A tryptophan on a surface loop, with three more tryptophans nearby, marks this site on the large subunit of molybdopterin converting factor from Actinomycetota. A 92-residue minibinder meets it with its third and fourth helices. All structures, and all verdicts on whether binding rises, falls or holds, are computed rather than measured.

Target sequence: MNARGDAPATPKIVSGIESDPLNAAALVDSVRRDDCGGIVVFEGTVRSPNHGHQVLALEYEAWEDRAASQLHRFATEVAIEFDLGAALAVHRVGRVEVGDPAVVIVAVSVHRDAAFQAAAALIDRVKAEGWIWKKELRSDGEIWIEGCD

Starting binder: FMEKVNELIEEIKALNIDPKAKKALLDLFAKYGELIAAGDKEENKKLEKQFIKAFKKIMSKYVSKLTEKDEDQIIPIFKKMLMAISKHIASQ

Predicted complex (target, then binder):
């Protein structure tokens, strides 16, 4: 309880590692709040070309237990730091086709400025998470790459 | 390939982490380095999957003895090994 007379509701946190395709619209709906008018959504999608290579798909892997707990921690920390009504960070594992989302980030706030700042912070933390890694499935072979981008 | 594997083994030796976890990682890298160096392309694709699975088992076994800082030091070594393996397979 906040004794200063402004009592932020407990933020809603949704996070995890998913093997099924991500449905961004459904994920956003899961964190909407009637008392928050700002929603910022980020989809990290698989693209081609990437760094000059023809990419067919990405295959993501994770140490799922550690990665899931880290995503939850990041979403919780960001929600507290920016006084969010809700925060979501969900990352997909397995084969992700070009054009499909590998990660969805949602920040929900009373004010849009906080939602934008929180989304950016959460994106950066998730991209830096070392227990999620990827292999590029290229027209000329497959290669594990370090995360980010 | 073996030159890169030996380089990564030296990086593991230099880590200040739980001695049992370090030994398990050293044994893992040495074993799969030798097996993959000797294998053909199809065999090595299977060995790559086995290496990843075994690495995850070691990390899970020692999770209570490894700090977040320890994990941050192990992560890049593991990823460099994956890159080396995939480059080796691609060259075959």
């Amino acid at each position: 309880m906040n004794a200063r007379g402004d009592a932020p509701a407990t933020p809603k946190i949704v996070s995890g590692i998913e093997s099924d395709p991500l449905n961004a619209a459904a994920l956003v709906d899961s964190v909407r709040r009637d008392d928050c008018g700002g929603i910022v959504v980020f989809e990290g999608t698989v693209r081609s070309p990437n760094h000059g290579h023809q990419v067919l798909a990405l295959e993501y892997e994770a140490w799922e237990d550690r990665a899931a707990s880290q995503l939850h921690r990041f979403a919780t920390e960001v929600a507290i730091e920016f006084d969010l009504g809700a925060a979501l960070a969900v990352h997909r594992v397995g084969r992700v086709e070009v054009g499909d989302p590998a990660v969805v980030i949602v920040a929900v706030s009373v004010h849009r400025d906080a939602a934008f700042q929180a989304a950016a912070a959460l994106i950066d933390r998730v991209k830096a998470e070392g227990w999620i890694w990827k292999k590029e499935l290229r027209s000329d072979g497959e290669i594990w790459i370090e995360g980010c981008d | 390939f073996m030159e890169k594997v030996n380089e990564l083994i030296e990086e593991i030796k230099a880590l200040n982490i739980d001695p049992k976890a370090k030994k398990a990682l050293l044994d893992l890298f040495a074993k799969y380095g030798e097996l993959i160096a000797a294998g053909d392309k199809e065999e090595n694709k299977k060995l790559e999957k086995q290496f990843i699975k075994a690495f995850k088992k070691i990390m899970s076994k020692y999770v209570s003895k490894l700090t977040e800082k320890d994990e941050d030091q192990i992560i890049p070594i593991f990823k460099k090994m994956l890159m080396a393996i995939s480059k080796h397979i691609a060259s075959q």

Each mutant makes one substitution in the template, the best binder design so far.

## Mutant 1: S60->I

Does S60->I reduce the binder's affinity for the target?

Prediction: Yes, computed affinity falls. Serine on helix 3 hydrogen-bonds to target W63, whereas isoleucine only rests against it. Binder F55 and V63 also lose tryptophan contacts, so the larger side chain may unsettle its neighbours.

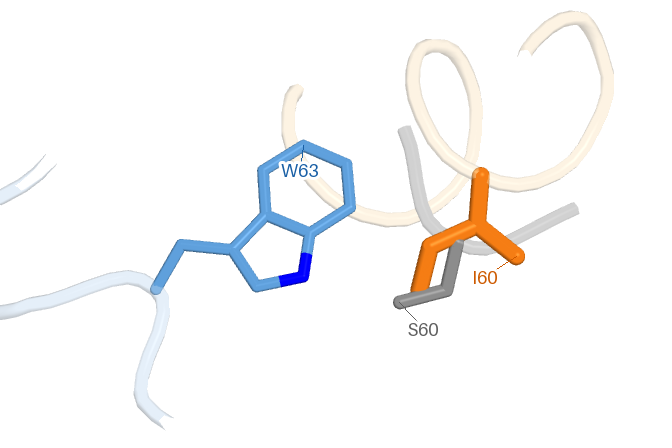
S60->I beside target W63, with the old side chain gray, the new one orange and the target's residues blue. These views use one predicted model apiece and draw its polar contacts as dashes; a bond that most other predictions lack is treated as absent in the text.

## Mutant 2: E71->Y

How does E71->Y alter the interaction with the target?

Prediction: The modelled interaction is diminished. Glutamate on helix 4 forms a salt bridge with target R66 and a hydrogen bond to target W131. Tyrosine lies against both and target W63, but binder F55, M59 and S60 lose contacts, suggesting that the ring crowds this region.

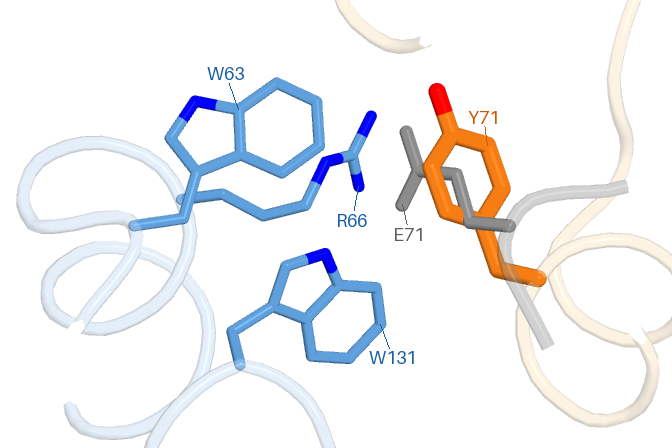
E71->Y with target W63, R66 and W131.

## Mutant 3: E48->W

How does E48->W compare with the template?

Prediction: It probably underperforms. Glutamate on helix 3 pairs with target K135 and hydrogen-bonds to target W144. Tryptophan touches only target I145, and binder I52 loses target W144. A bulky, largely nonpolar group seems ill suited here.

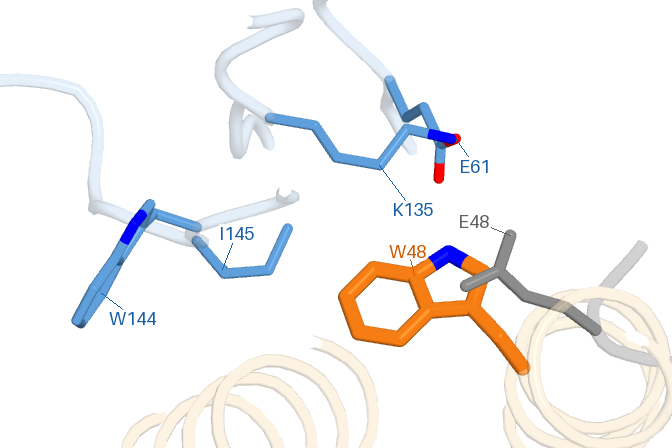
E48->W with target E61, K135, W144 and I145.

## Mutant 4: S86->K

Is S86->K better, worse or the same for binding?

Prediction: Worse, as modelled. Serine on helix 4 sits against target I143 and hydrogen-bonds to the backbone of target W144. Lysine leans on that tryptophan without the bond, the binder shifts, and its E48 loses both partners. The long side chain probably cannot approach as closely.

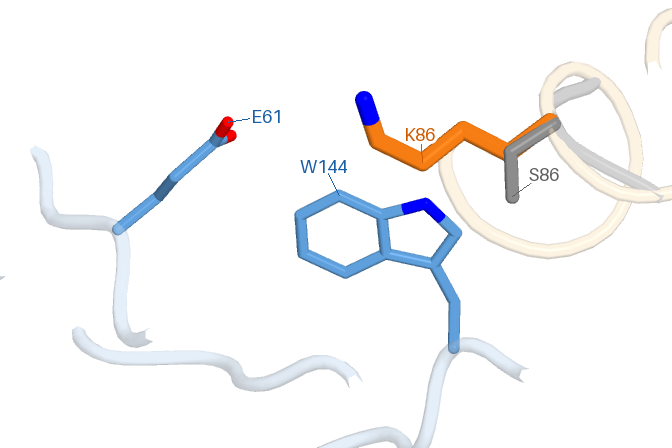
S86->K with target E61 and W144, the old binder laid onto the new pose.

## Mutant 5: I52->E

Does I52->E reduce affinity?

Prediction: Yes, it is expected to. Isoleucine on helix 3 contacts target E61 and W144; with glutamate, the binder cannot be placed reliably. A plausible cause is the exchange of nonpolar packing for a negative charge beside another glutamate.

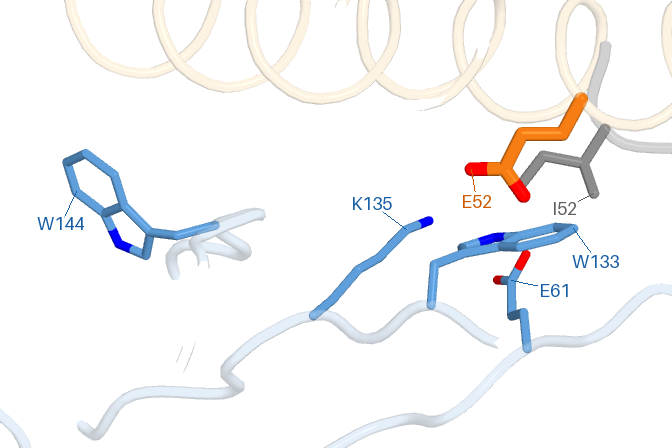
I52->E with target E61, W133, K135 and W144.

## Mutant 6: M59->K

What does M59->K do to the interaction?

Prediction: The computed interaction weakens. Methionine on helix 3 spans target W63 and W131. Lysine keeps the first and forms a salt bridge with target D65, but both it and binder F55 lose target W131. The new charge pairing apparently cannot repay the lost packing.

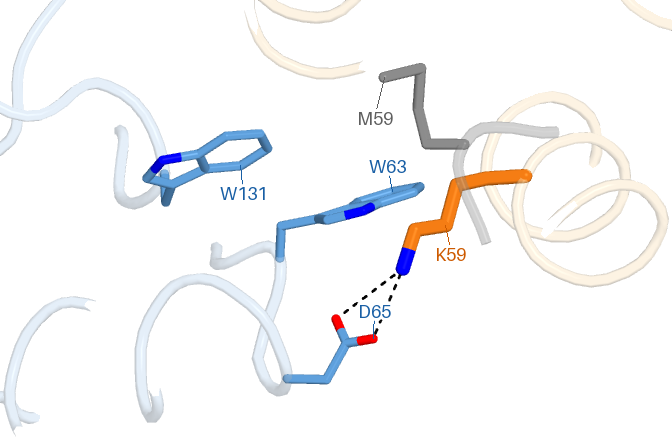
M59->K with target W63, D65 and W131.

## Mutant 7: E48->N

How does E48->N fare against the template?

Prediction: It probably matches the template, which keeps E48. Asparagine gives up the bonds to target K135 and W144 and finds no lasting partner. The contacts do not explain this tolerance, though it suggests those bonds are dispensable if the residue stays modest in size and polar.

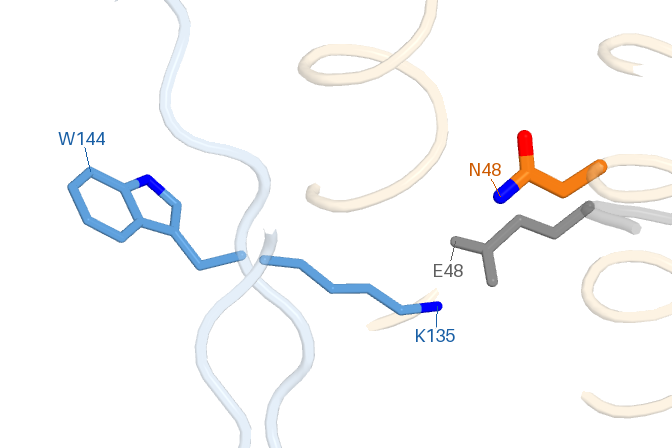
E48->N with target K135 and W144.

## Mutant 8: K79->L

Is K79->L better, worse or the same as the template?

Prediction: Better in computed binding, so L79 joins the template. Lysine on helix 4 hydrogen-bonds to the backbone of target G130; leucine instead settles against target W133. Binder K56 leaves that ring and pairs with target E61. Each side chain may now have a more suitable partner, nonpolar with aromatic and charge with charge.

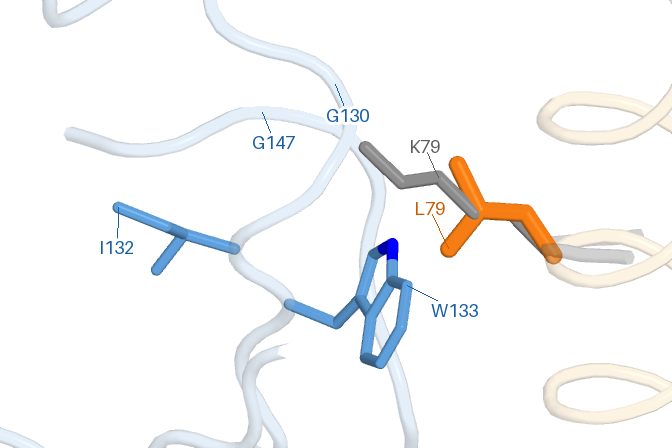
K79->L with target G130, I132, W133 and G147.

## Mutant 9: L82->V

Does L82->V lower affinity for the target?

Prediction: Yes, predicted affinity drops sharply. Leucine on helix 4 presses against target W144, while the valine mutant has no dependable bound arrangement. Valine is shorter and less favourable in helices, and may simply fail to reach the ring.

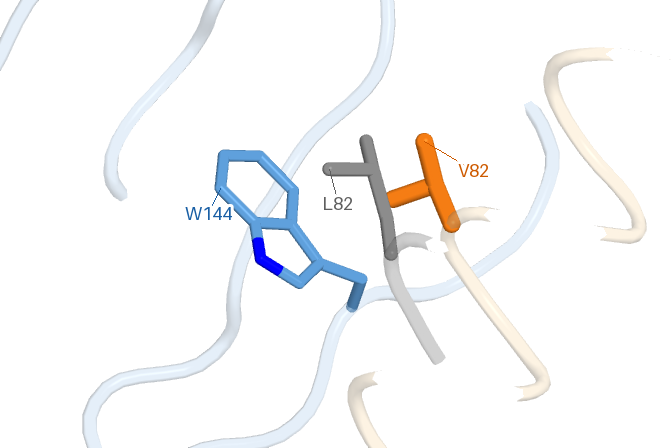
L82->V with target W144.

## Mutant 10: K56->Q

How does K56->Q change the interaction?

Prediction: The modelled interaction is diminished. On helix 3, glutamine preserves lysine's hydrogen bond to the backbone of target A62 and its contact with target W63. It loses the salt bridge to target E61, so the positive charge probably matters.

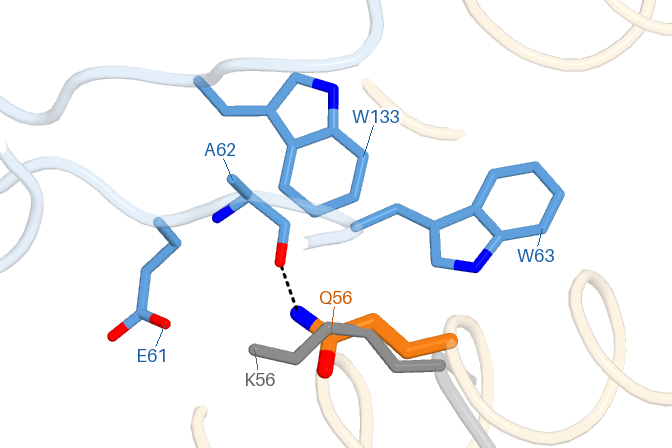
K56->Q with target E61, A62, W63 and W133.

## Mutant 11: E48->I

How does E48->I measure up to the template?

Prediction: It probably underperforms by a wide margin. Isoleucine cannot make glutamate's bonds to target K135 and W144, and no reliable placement emerges. Since asparagine is tolerated without those bonds on the earlier template, the branched, nonpolar side chain is the likelier problem.

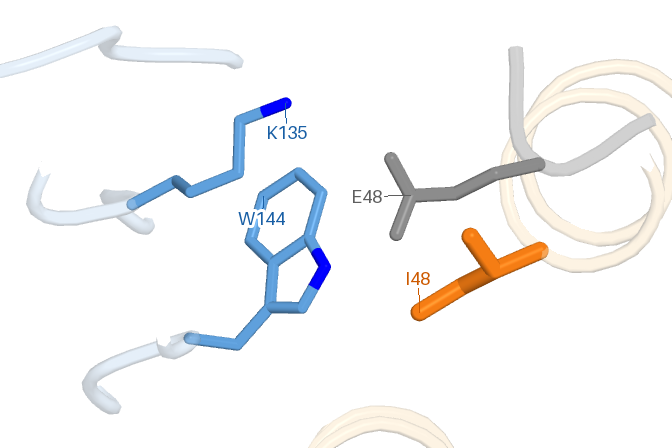
E48->I with target K135 and W144.

## Mutant 12: F55->I

Is F55->I better, worse or the same for binding?

Prediction: Worse, as computed. Phenylalanine on helix 3 meets target W131, whereas isoleucine touches target W63. Binder M59, S60 and V63 lose contacts too. Despite gains on helix 4, the aromatic ring seems to seat the binder better.

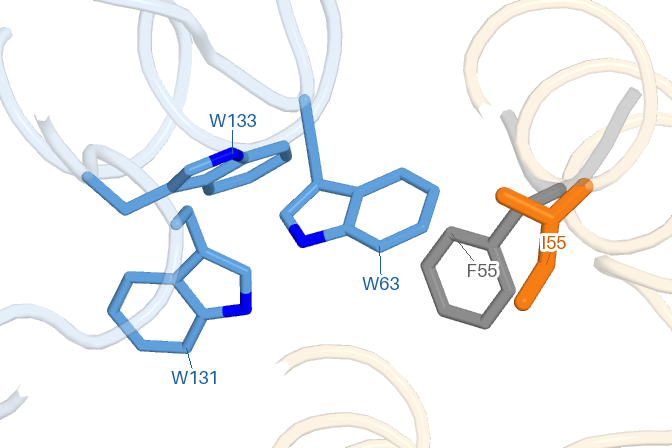
F55->I with target W63, W131 and W133.

## Mutant 13: S86->F

Does S86->F reduce the binder's affinity?

Prediction: Yes, a large loss is expected. Phenylalanine trades serine's hydrogen bond to the backbone of target W144 for contact with target K135 and I145. The binder moves, bringing its E48 near the like-charged target E61. As with lysine, a large residue seems unable to replace this small polar anchor.

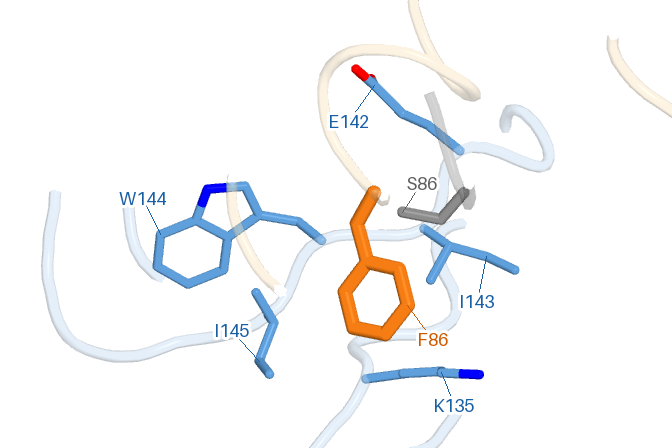
S86->F with target K135, E142, I143, W144 and I145.

## Mutant 14: I75->A

How does I75->A alter the interaction?

Prediction: The modelled interaction is greatly enhanced, and A75 is carried forward. Alanine on helix 4 touches target G130 and W131, just as isoleucine does. Binder K56 and L82 gain target W133, and binder S86 adds packing with target W144. The smaller side chain may let the helix sit closer to the target loop.

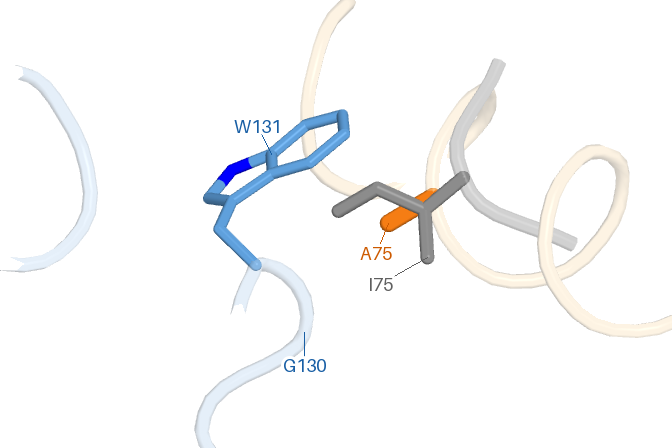
I75->A with target G130 and W131.

## Mutant 15: E71->L

How does E71->L compare with the template?

Prediction: It probably outperforms the template and so replaces it. Leucine keeps glutamate's contacts with target W63 and W131 but drops the salt bridge to target R66. Binder E68 takes up that arginine, leaving target R73, and binder I74 reaches target W131. Leucine plausibly suits the two rings without tyrosine's bulk.

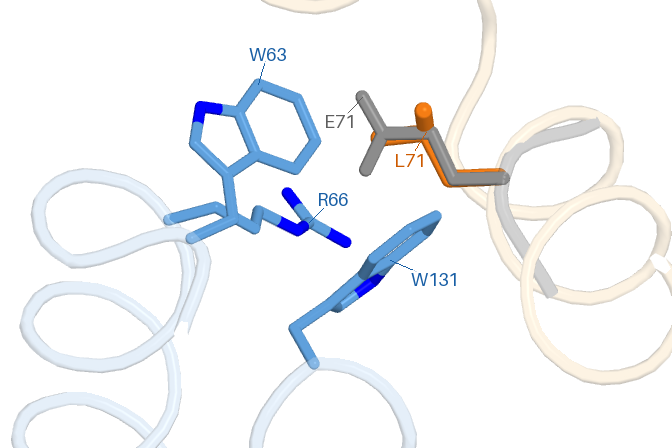
E71->L with target W63, R66 and W131.

## Mutant 16: I74->M

Is I74->M better, worse or the same as the template?

Prediction: Worse in modelled binding. Both residues touch target W131 from helix 4. Binder M59 regains that ring, while binder K56 loses a salt bridge to target E64. These mixed changes offer no clear explanation.

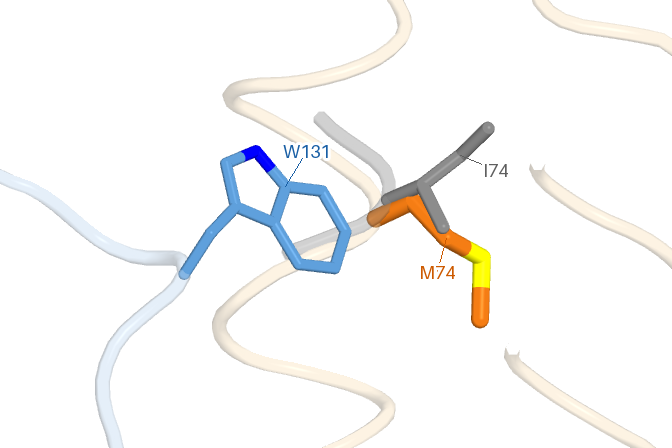
I74->M with target W131.

## Mutant 17: L71->W

Does L71->W reduce affinity for the target?

Prediction: Yes, computed affinity declines. Tryptophan adds target R66 to leucine's partners, target W63 and W131, but binder S60 loses its hydrogen bond and binder I74 its ring contact. Like tyrosine, it appears too bulky for this position.

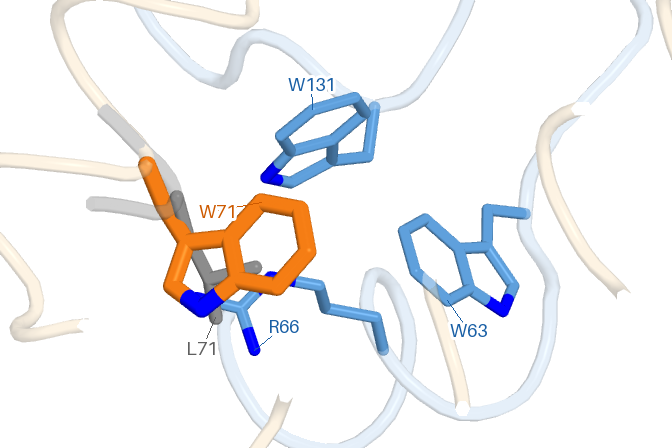
L71->W with target W63, R66 and W131.

## What the predictions favor

The best design carries K79->L, I75->A and E71->L. Its predicted binding is far better than that of the starting binder, and its interface is modelled with confidence.

Final binder: FMEKVNELIEEIKALNIDPKAKKALLDLFAKYGELIAAGDKEENKKLEKQFIKAFKKIMSKYVSKLTEKDLDQIAPIFLKMLMAISKHIASQ

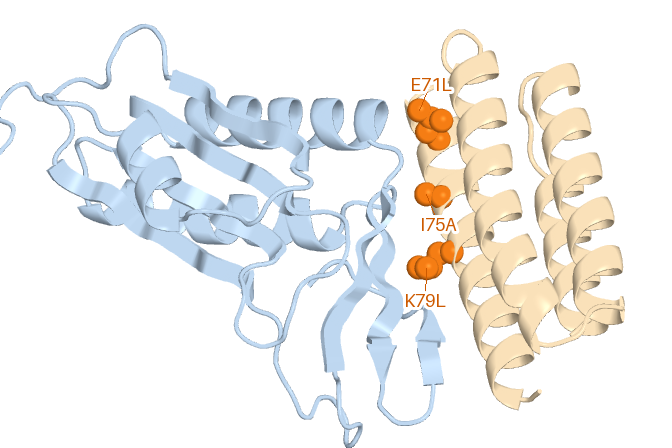
The whole final complex, with the target pale blue, the binder pale orange and the side chains that differ from the start as orange spheres.

The predictions favor a binder that covers target W63, W131, W133 and W144 with well-sized nonpolar side chains. On helix 3, that means I52, an aromatic F55 and M59. On helix 4, it means leucines at 71, 79 and 82, isoleucine at 74, and a small alanine at 75 facing target G130.

Around this core, they favor small hydrogen-bonding serines at binder positions 60 and 86, a positive K56 near target E61 and E64, and a polar residue such as glutamate or asparagine at 48. They disfavor large rings at binder position 71, bulk at 60 or 86, hydrophobic residues at 48, a negative charge at 52, a positive one at 59, and a shorter side chain at 82.